Mutating an antibody Fv against an NrtR winged helix domain

The target was the NrtR DNA-binding winged helix domain-containing protein from Iodobacter, possibly just one domain of it.

Target sequence: MMPIFCLPERFTIAQLKSVTEAIIEKPVQRKSLMHRIEVSSIFNISDEKISSGGRLAQLYSLKPGADLMNFERNLSS

Starting antibody Fv: VH: EVKLVESGGDLVKPGGSLKLSCAASGFTFSDYFMSWVRQTPDKRLEWVATISSSGRTTYYPDSVKGRFTISRDNAKNTLYLQIDSLKSEDTAIYFCARLRPFGVLDYWGQGTSVTVSS VL: DIVMTQSPATLSVTPGDRVSLSCRASQTVNGYLHWYQQKSHESPRLLIKFDEYLDSGIPSRFSGSGSGSDFTLSINSVEPEDVGVYYCQNLDDGILTFGGGTKLEIK

The two are predicted to dock like this:
Amino acid sequence: MMPIFCLPERFTIAQLKSVTEAIIEKPVQRKSLMHRIEVSSIFNISDEKISSGGRLAQLYSLKPGADLMNFERNLSS
Amino acid sequence: EVKLVESGGDLVKPGGSLKLSCAASGFTFSDYFMSWVRQTPDKRLEWVATISSSGRTTYYPDSVKGRFTISRDNAKNTLYLQIDSLKSEDTAIYFCARLRPFGVLDYWGQGTSVTVSS
Amino acid sequence: DIVMTQSPATLSVTPGDRVSLSCRASQTVNGYLHWYQQKSHESPRLLIKFDEYLDSGIPSRFSGSGSGSDFTLSINSVEPEDVGVYYCQNLDDGILTFGGGTKLEIK
Repeated sequence: MMPIFCLPERFTIAQLKSVTEAIIEKPVQRKSLMHRIEVSSIFNISDEKISSGGRLAQLYSLKPGADLMNFERNLSS
Repeated sequence: EVKLVESGGDLVKPGGSLKLSCAASGFTFSDYFMSWVRQTPDKRLEWVATISSSGRTTYYPDSVKGRFTISRDNAKNTLYLQIDSLKSEDTAIYFCARLRPFGVLDYWGQGTSVTVSS
Repeated sequence: DIVMTQSPATLSVTPGDRVSLSCRASQTVNGYLHWYQQKSHESPRLLIKFDEYLDSGIPSRFSGSGSGSDFTLSINSVEPEDVGVYYCQNLDDGILTFGGGTKLEIK
């Protein structure tokens, strides 16, 4: 449902979680999402961090040619 | 097959310097953050450096900051650790490891031994 | 800085025993706790990710549980090849921290 361009080119885990929950219309446990991100191998750790609430948050990006639709579909099933 | 092979460990005197190398193969080295972790004689593990995939960002604990320099050459698939002003507490086996998102160290090399002795 | 405290330091068991290894963090950990196994004369090996997820190829007798600051690695029925040292590890704000390790040995 949510288009892929709702997620910026570089994003935090909080942003990915929010977009994912909007797409599948279910809450997503942070730990489960992190595990799925790690095993999927479609995400890169960015060199950049962003300030959020006084702390630096790690940014991530998609690898070129990544299949984000498949990742989101697997979370909703 | 993911492979990490460390080299350059040696017996050195306090105040000396040493450069360790880690040769990587079996994966796209330039896509991954890399870390150095050392194991002291009492078997404790201590993280000592991390470098971003591009090499532009580095991280160190306070215990080694200013003395250790992590670097990489993505064209040679090689990770480095320069250790300056060596102290007896730097005596350890030094492992290179591949870093996955959220702090997962999924592959480790065999380690290279550094001994600092007067 | 987060301090990871593992207990006991050494655990001597008989094959077939169910054992539990404790890892306690000095502050709440946001699900970024991983476990490693190191056998004699070997490098550490990733065992468990994110408190509870077994890495590929790890036998199902291993399990992880916990939340907040208290985490447990369990071995349902210890086998002789499980002898080694077990480390918990956390990532917080770019800093990787290991526990002091628990040595598992067979009696």

Every structure here was modelled, and every reported effect on binding came from a computed interface score rather than an experiment. H: and L: mark the antibody's heavy and light chains, each numbered sequentially, and residues without a prefix belong to the target.

The starting design sat across a target helix and the neighbouring strands. From CDR-H3, H:F102 nestled against I13, M34, I37 and Y60, while H:R100 and the framework residue L:K49 formed salt bridges with E38. CDR-L2 lay along the helix, with L:F50 covering K31, M34, H35 and E38, and L:D51 and L:E52 pairing with K31. Away from the helix, H:F33 and H:P101 rested on I45, H:S52 and H:S54 hydrogen-bonded to D47, and L:D92 and L:D93 paired with R55 and K49, respectively.

1. L:Y53V was expected to be a weaker binder than the starting design. The tyrosine, in CDR-L2, had rested against H35 on the target helix. With valine there was no reliable model of the complex, so its contacts were unknown. A short, branched side chain probably could not replace the broad face that an aromatic ring offers a histidine.

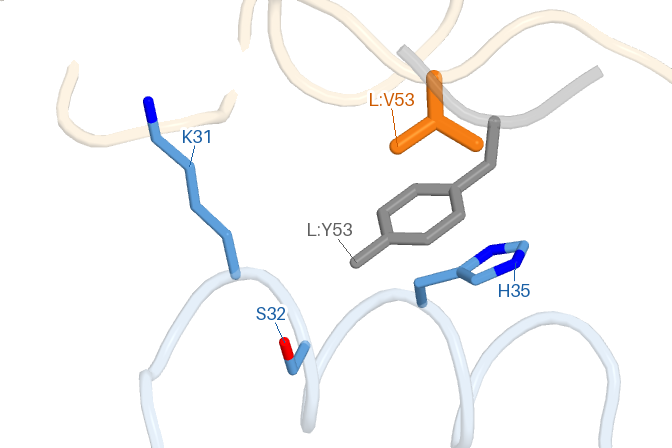
L:Y53V near K31, S32 and H35, with the old side chain in gray, the new one in orange and target residues in blue. The close-ups each come from a single predicted structure, whose polar contacts are dashed; the text follows the consensus of the predictions, so the two can differ.

2. With H:F102V, the modelled interface deteriorated. This CDR-H3 phenylalanine had lain in the largely hydrophobic patch formed by I13, M34, I37 and Y60, and the mutant could not be placed with confidence. Valine is also nonpolar, but was presumably too small to span the patch.

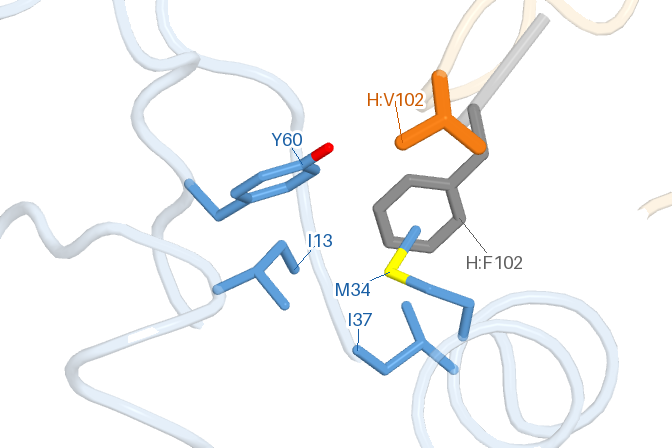
H:F102V shown with target residues I13, M34, I37 and Y60.

3. H:F102Q came out behind the starting design in the prediction. Again no trustworthy pose emerged. Glutamine reaches farther than valine, but it is flexible and ends in a polar amide, which would likely find few partners among the nonpolar side chains that had surrounded the ring.

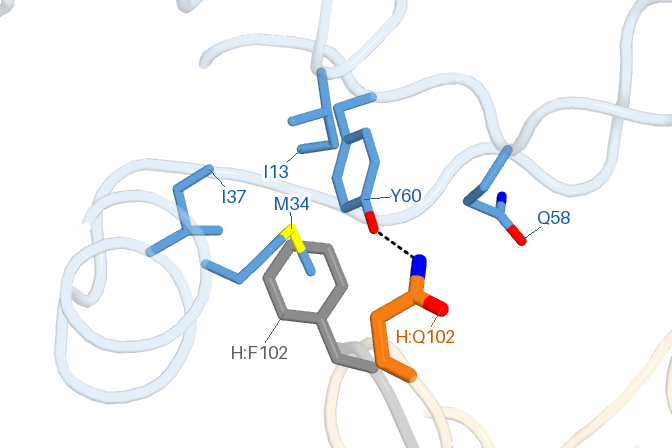
H:F102Q among I13, M34, I37, Q58 and Y60 of the target.

4. H:F102Y was expected to reduce affinity. Tyrosine kept the ring and added only a hydroxyl, yet the binding geometry became uncertain. One plausible reading was that the patch had no room or hydrogen-bond partner for that group. Together, the substitutions here suggested a site selective for both shape and nonpolar character.

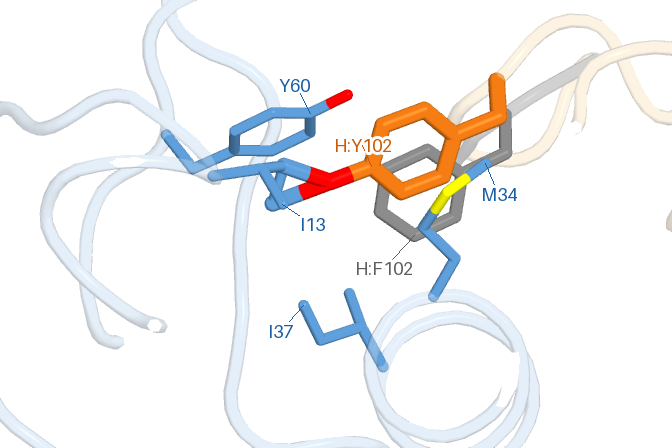
H:F102Y beside the target's I13, M34, I37 and Y60.

5. L:Y53F left predicted binding about level with the starting design. Phenylalanine still lay against H35 and also touched K31. Set beside the valine result, this implied that the ring did the useful work and the hydroxyl was dispensable. With no clear gain, the tyrosine stayed.

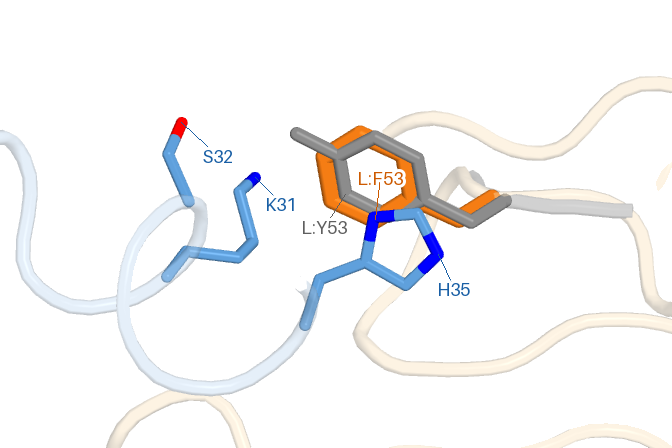
L:Y53F with target residues K31, S32 and H35.

6. L:D92N made no appreciable difference to the score. Neutralizing this CDR-L3 aspartate removed its salt bridge with R55, and the asparagine found no lasting contact. Elsewhere, H:R100 traded its hydrogen bond to S41 for one to the backbone of S40, and L:D51 stopped packing against K31. The R55 pairing appeared to be worth little overall, and the mutation was not kept.

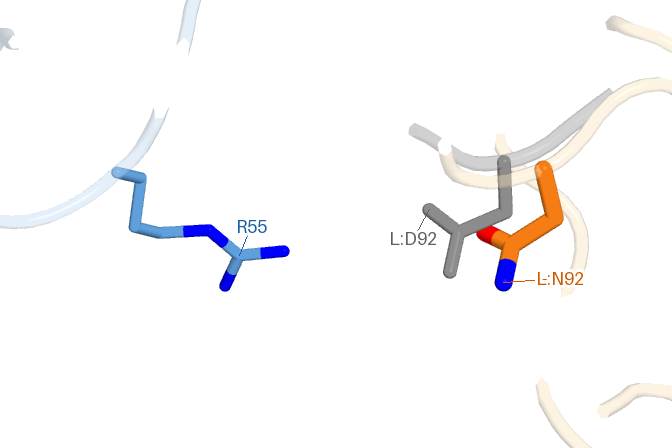
L:D92N and the target's R55.

7. H:R100K was expected to be a much stronger binder and became the best design so far. Like the arginine, this CDR-H3 lysine packed against E38, formed a salt bridge with it, and hydrogen-bonded to its backbone and to S41. However, the arginine had also brought positive charge close to K63, and the lysine did not. Relief of that repulsion, or of the arginine's bulk, may have explained the gain, which came even though L:D92 lost its salt bridge with R55.

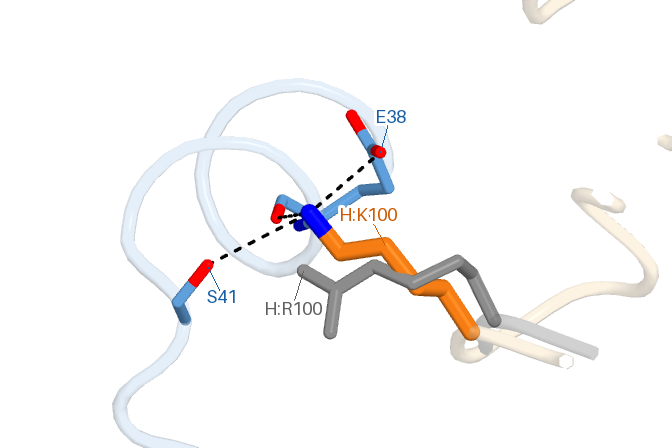
H:R100K next to E38 and S41 of the target.

8. L:Y53L, made on the design now carrying H:K100, was far inferior by the score. The tyrosine's contact with H35 gave way to a complex that could not be modelled confidently. Leucine is larger than valine but still lacks a flat face, strengthening the inference that this position needed an aromatic ring and that hydrophobicity alone was insufficient.

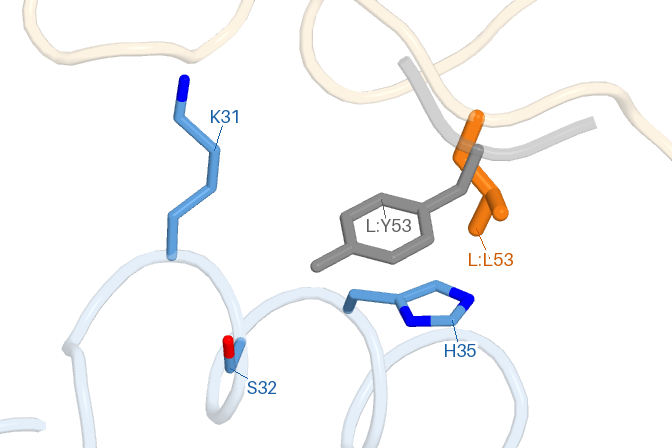
L:Y53L alongside target residues K31, S32 and H35.

9. With L:N30S, predicted affinity was essentially unchanged. The asparagine in CDR-L1 had only grazed M34, and the shorter serine made no consistent contact with the target. Exchanging small polar residues at the rim apparently cost little and offered little, so the asparagine remained.

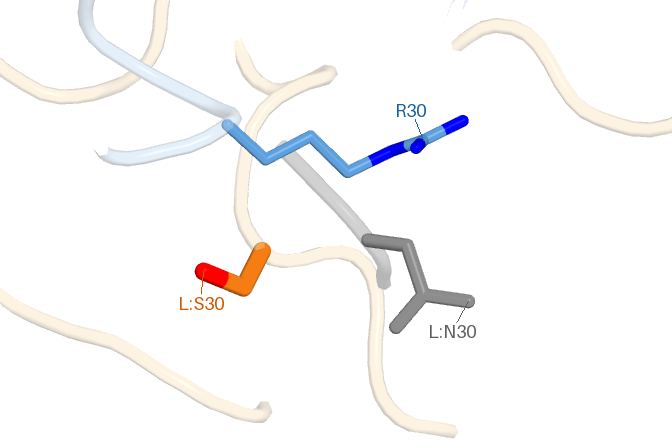
L:N30S in the vicinity of the target's R30.

10. H:K100A came out roughly even with the best design so far in the prediction. Alanine gave up the salt bridge and the hydrogen bonds to E38 and S41, and merely brushed E38 and I45. Those polar contacts may have only just repaid the cost of stripping water from a charged group. The result suggested that the earlier gain came mainly from removing arginine. Lysine was retained.

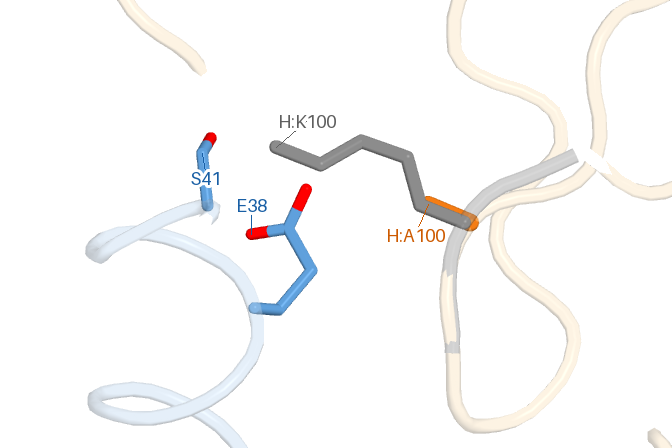
H:K100A with E38 and S41 on the target.

11. The modelled interface deteriorated sharply with L:K49E. This framework lysine had packed against E38 and formed a salt bridge with it. Glutamate instead leaned on H35 and hydrogen-bonded to it, but placed a negative charge near E38. Turning attraction into repulsion probably outweighed the new contacts, especially with the acidic H:D106 already close to E38.

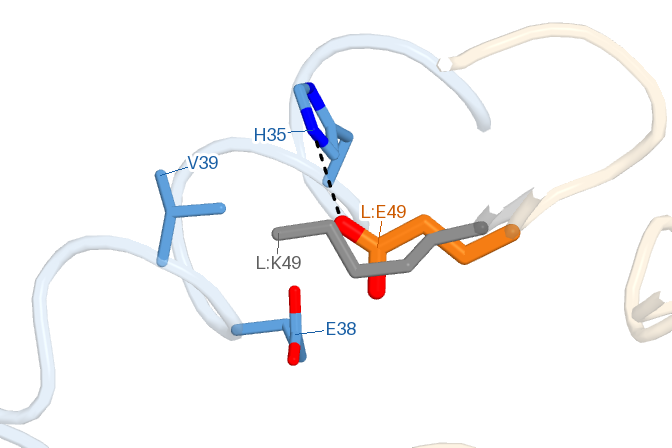
L:K49E near target residues H35, E38 and V39.

12. L:Y32F was expected to bind about as well as the best design so far. Both the original CDR-L1 tyrosine and the phenylalanine rested on M34. A methionine side chain mainly offers nonpolar surface, so the hydroxyl presumably had little to contribute. The mutation was not carried forward.

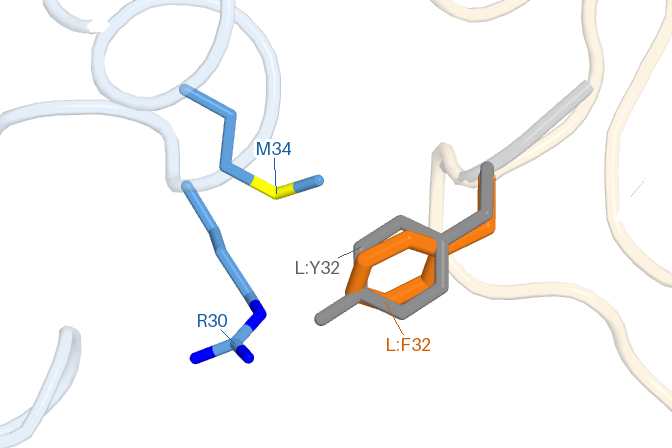
L:Y32F shown with R30 and M34 of the target.

13. L:D93H was expected to reduce affinity greatly. The CDR-L3 aspartate had formed a salt bridge with the target's K49, whereas histidine lost it and only skimmed R55. A bulkier, mostly neutral ring was likely a poor match for this basic surface. The contrast with L:D92N showed that neighbouring salt bridges could differ widely in apparent value, although the replacements also differed.

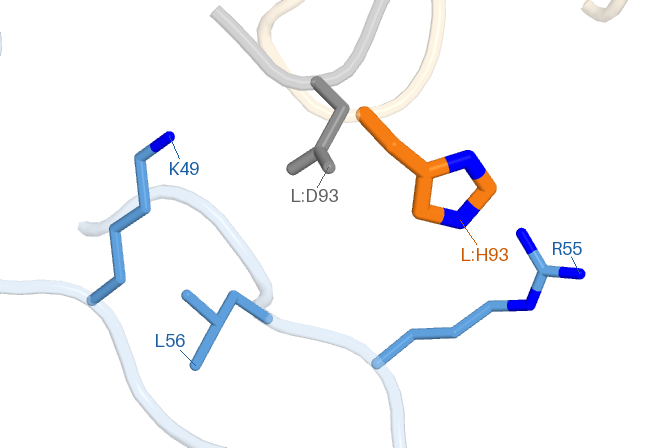
L:D93H beside the target's K49, R55 and L56.

14. L:Y32T was neither superior nor inferior by the score to any clear degree. Threonine made only a glancing contact with M34, where tyrosine had packed against it. Even the ring therefore seemed optional, perhaps because H:F102 and L:F50 also covered that methionine. The tyrosine was left in place.

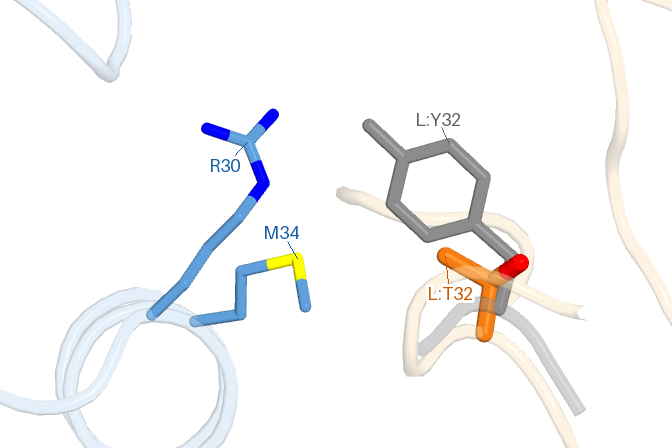
L:Y32T with target residues R30 and M34.

15. H:T57I fell behind the best design so far in the prediction. The CDR-H2 threonine had been only lightly in touch with D47, while isoleucine pressed against it. More contact was not necessarily helpful: a nonpolar group beside a carboxylate can displace water without replacing its hydrogen bonds, which may have been the cost here.

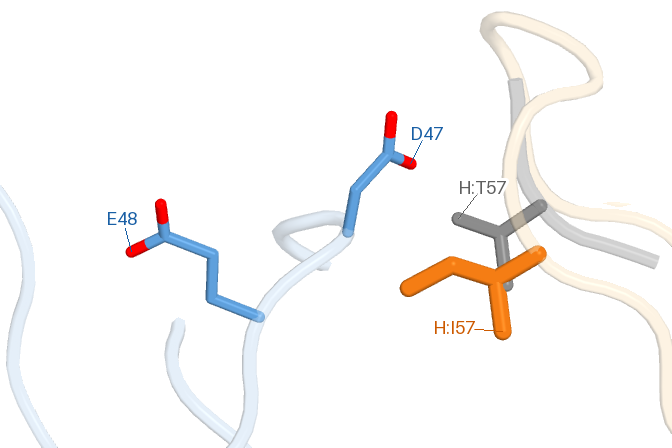
H:T57I next to D47 and E48 of the target.

16. L:G94N was expected to enhance affinity and was added to H:R100K as the best design so far. Glycine, with no side chain, had scarcely reached the target's K49 from CDR-L3. Asparagine formed a hydrogen bond to that lysine. Its amide likely complemented the salt bridge from the adjacent L:D93, giving the charged group another polar partner.

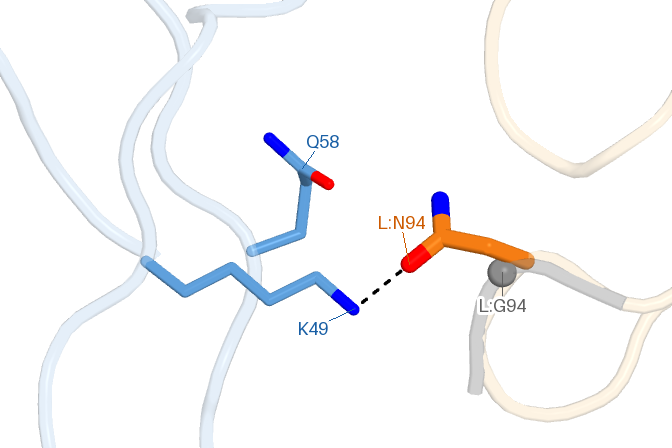
L:G94N with the target's K49 and Q58.

17. With H:F33W, the modelled interface improved, and the mutation was kept. The CDR-H1 phenylalanine had packed against I45 and S46. Tryptophan stayed against I45 and added a hydrogen bond to its backbone, presumably through the indole NH that phenylalanine lacks. Elsewhere, H:T57 gained backbone and side-chain hydrogen bonds to D47, and L:D51 gained packing against K31. The benefit may have come from both the direct bond and these shifts.

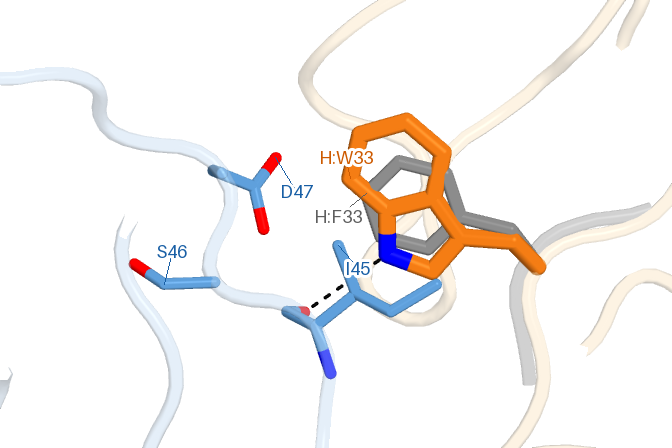
H:F33W alongside target residues I45, S46 and D47.

The best design overall carried H:R100K+L:G94N+H:F33W and was expected to be a much stronger binder than the start. Its interface was predicted with confidence and also included salt bridges from H:D31 to K63 and from H:R56 to D47.

Final design: VH: EVKLVESGGDLVKPGGSLKLSCAASGFTFSDYWMSWVRQTPDKRLEWVATISSSGRTTYYPDSVKGRFTISRDNAKNTLYLQIDSLKSEDTAIYFCARLKPFGVLDYWGQGTSVTVSS VL: DIVMTQSPATLSVTPGDRVSLSCRASQTVNGYLHWYQQKSHESPRLLIKFDEYLDSGIPSRFSGSGSGSDFTLSINSVEPEDVGVYYCQNLDDNILTFGGGTKLEIK

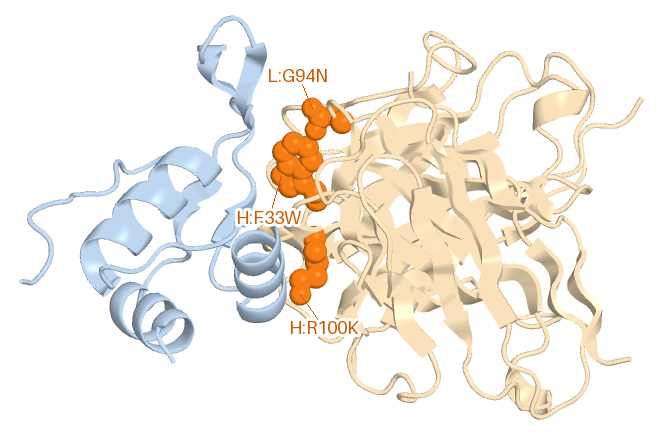
The whole final complex, with the target in pale blue, the binder in pale orange and side chains that differ from the start as orange spheres.

Against this target, the predictions favored well-fitted aromatic rings supported by specific polar partners. The patch of I13, M34, I37 and Y60 preferred phenylalanine at H:102 over smaller or more polar replacements, even tyrosine. H35 called for an aromatic ring at L:53, either tyrosine or phenylalanine. At I45, tryptophan at H:33 was favored, combining packing with a backbone hydrogen bond.

Among the charged sites, the predictions favored lysine at L:49 opposite E38, and aspartate at L:93 with asparagine at L:94 opposite the target's K49. D47 was best surrounded by polar groups, including threonine at H:57. At H:100, lysine or alanine served better than arginine, while L:30, L:32 and L:92 tolerated the changes tried. The choices to avoid, by these predictions, were aliphatic replacements for the rings at H:102 and L:53, an acid at L:49, loss of the acid at L:93, a nonpolar side chain pressed against D47, and arginine reaching toward K63.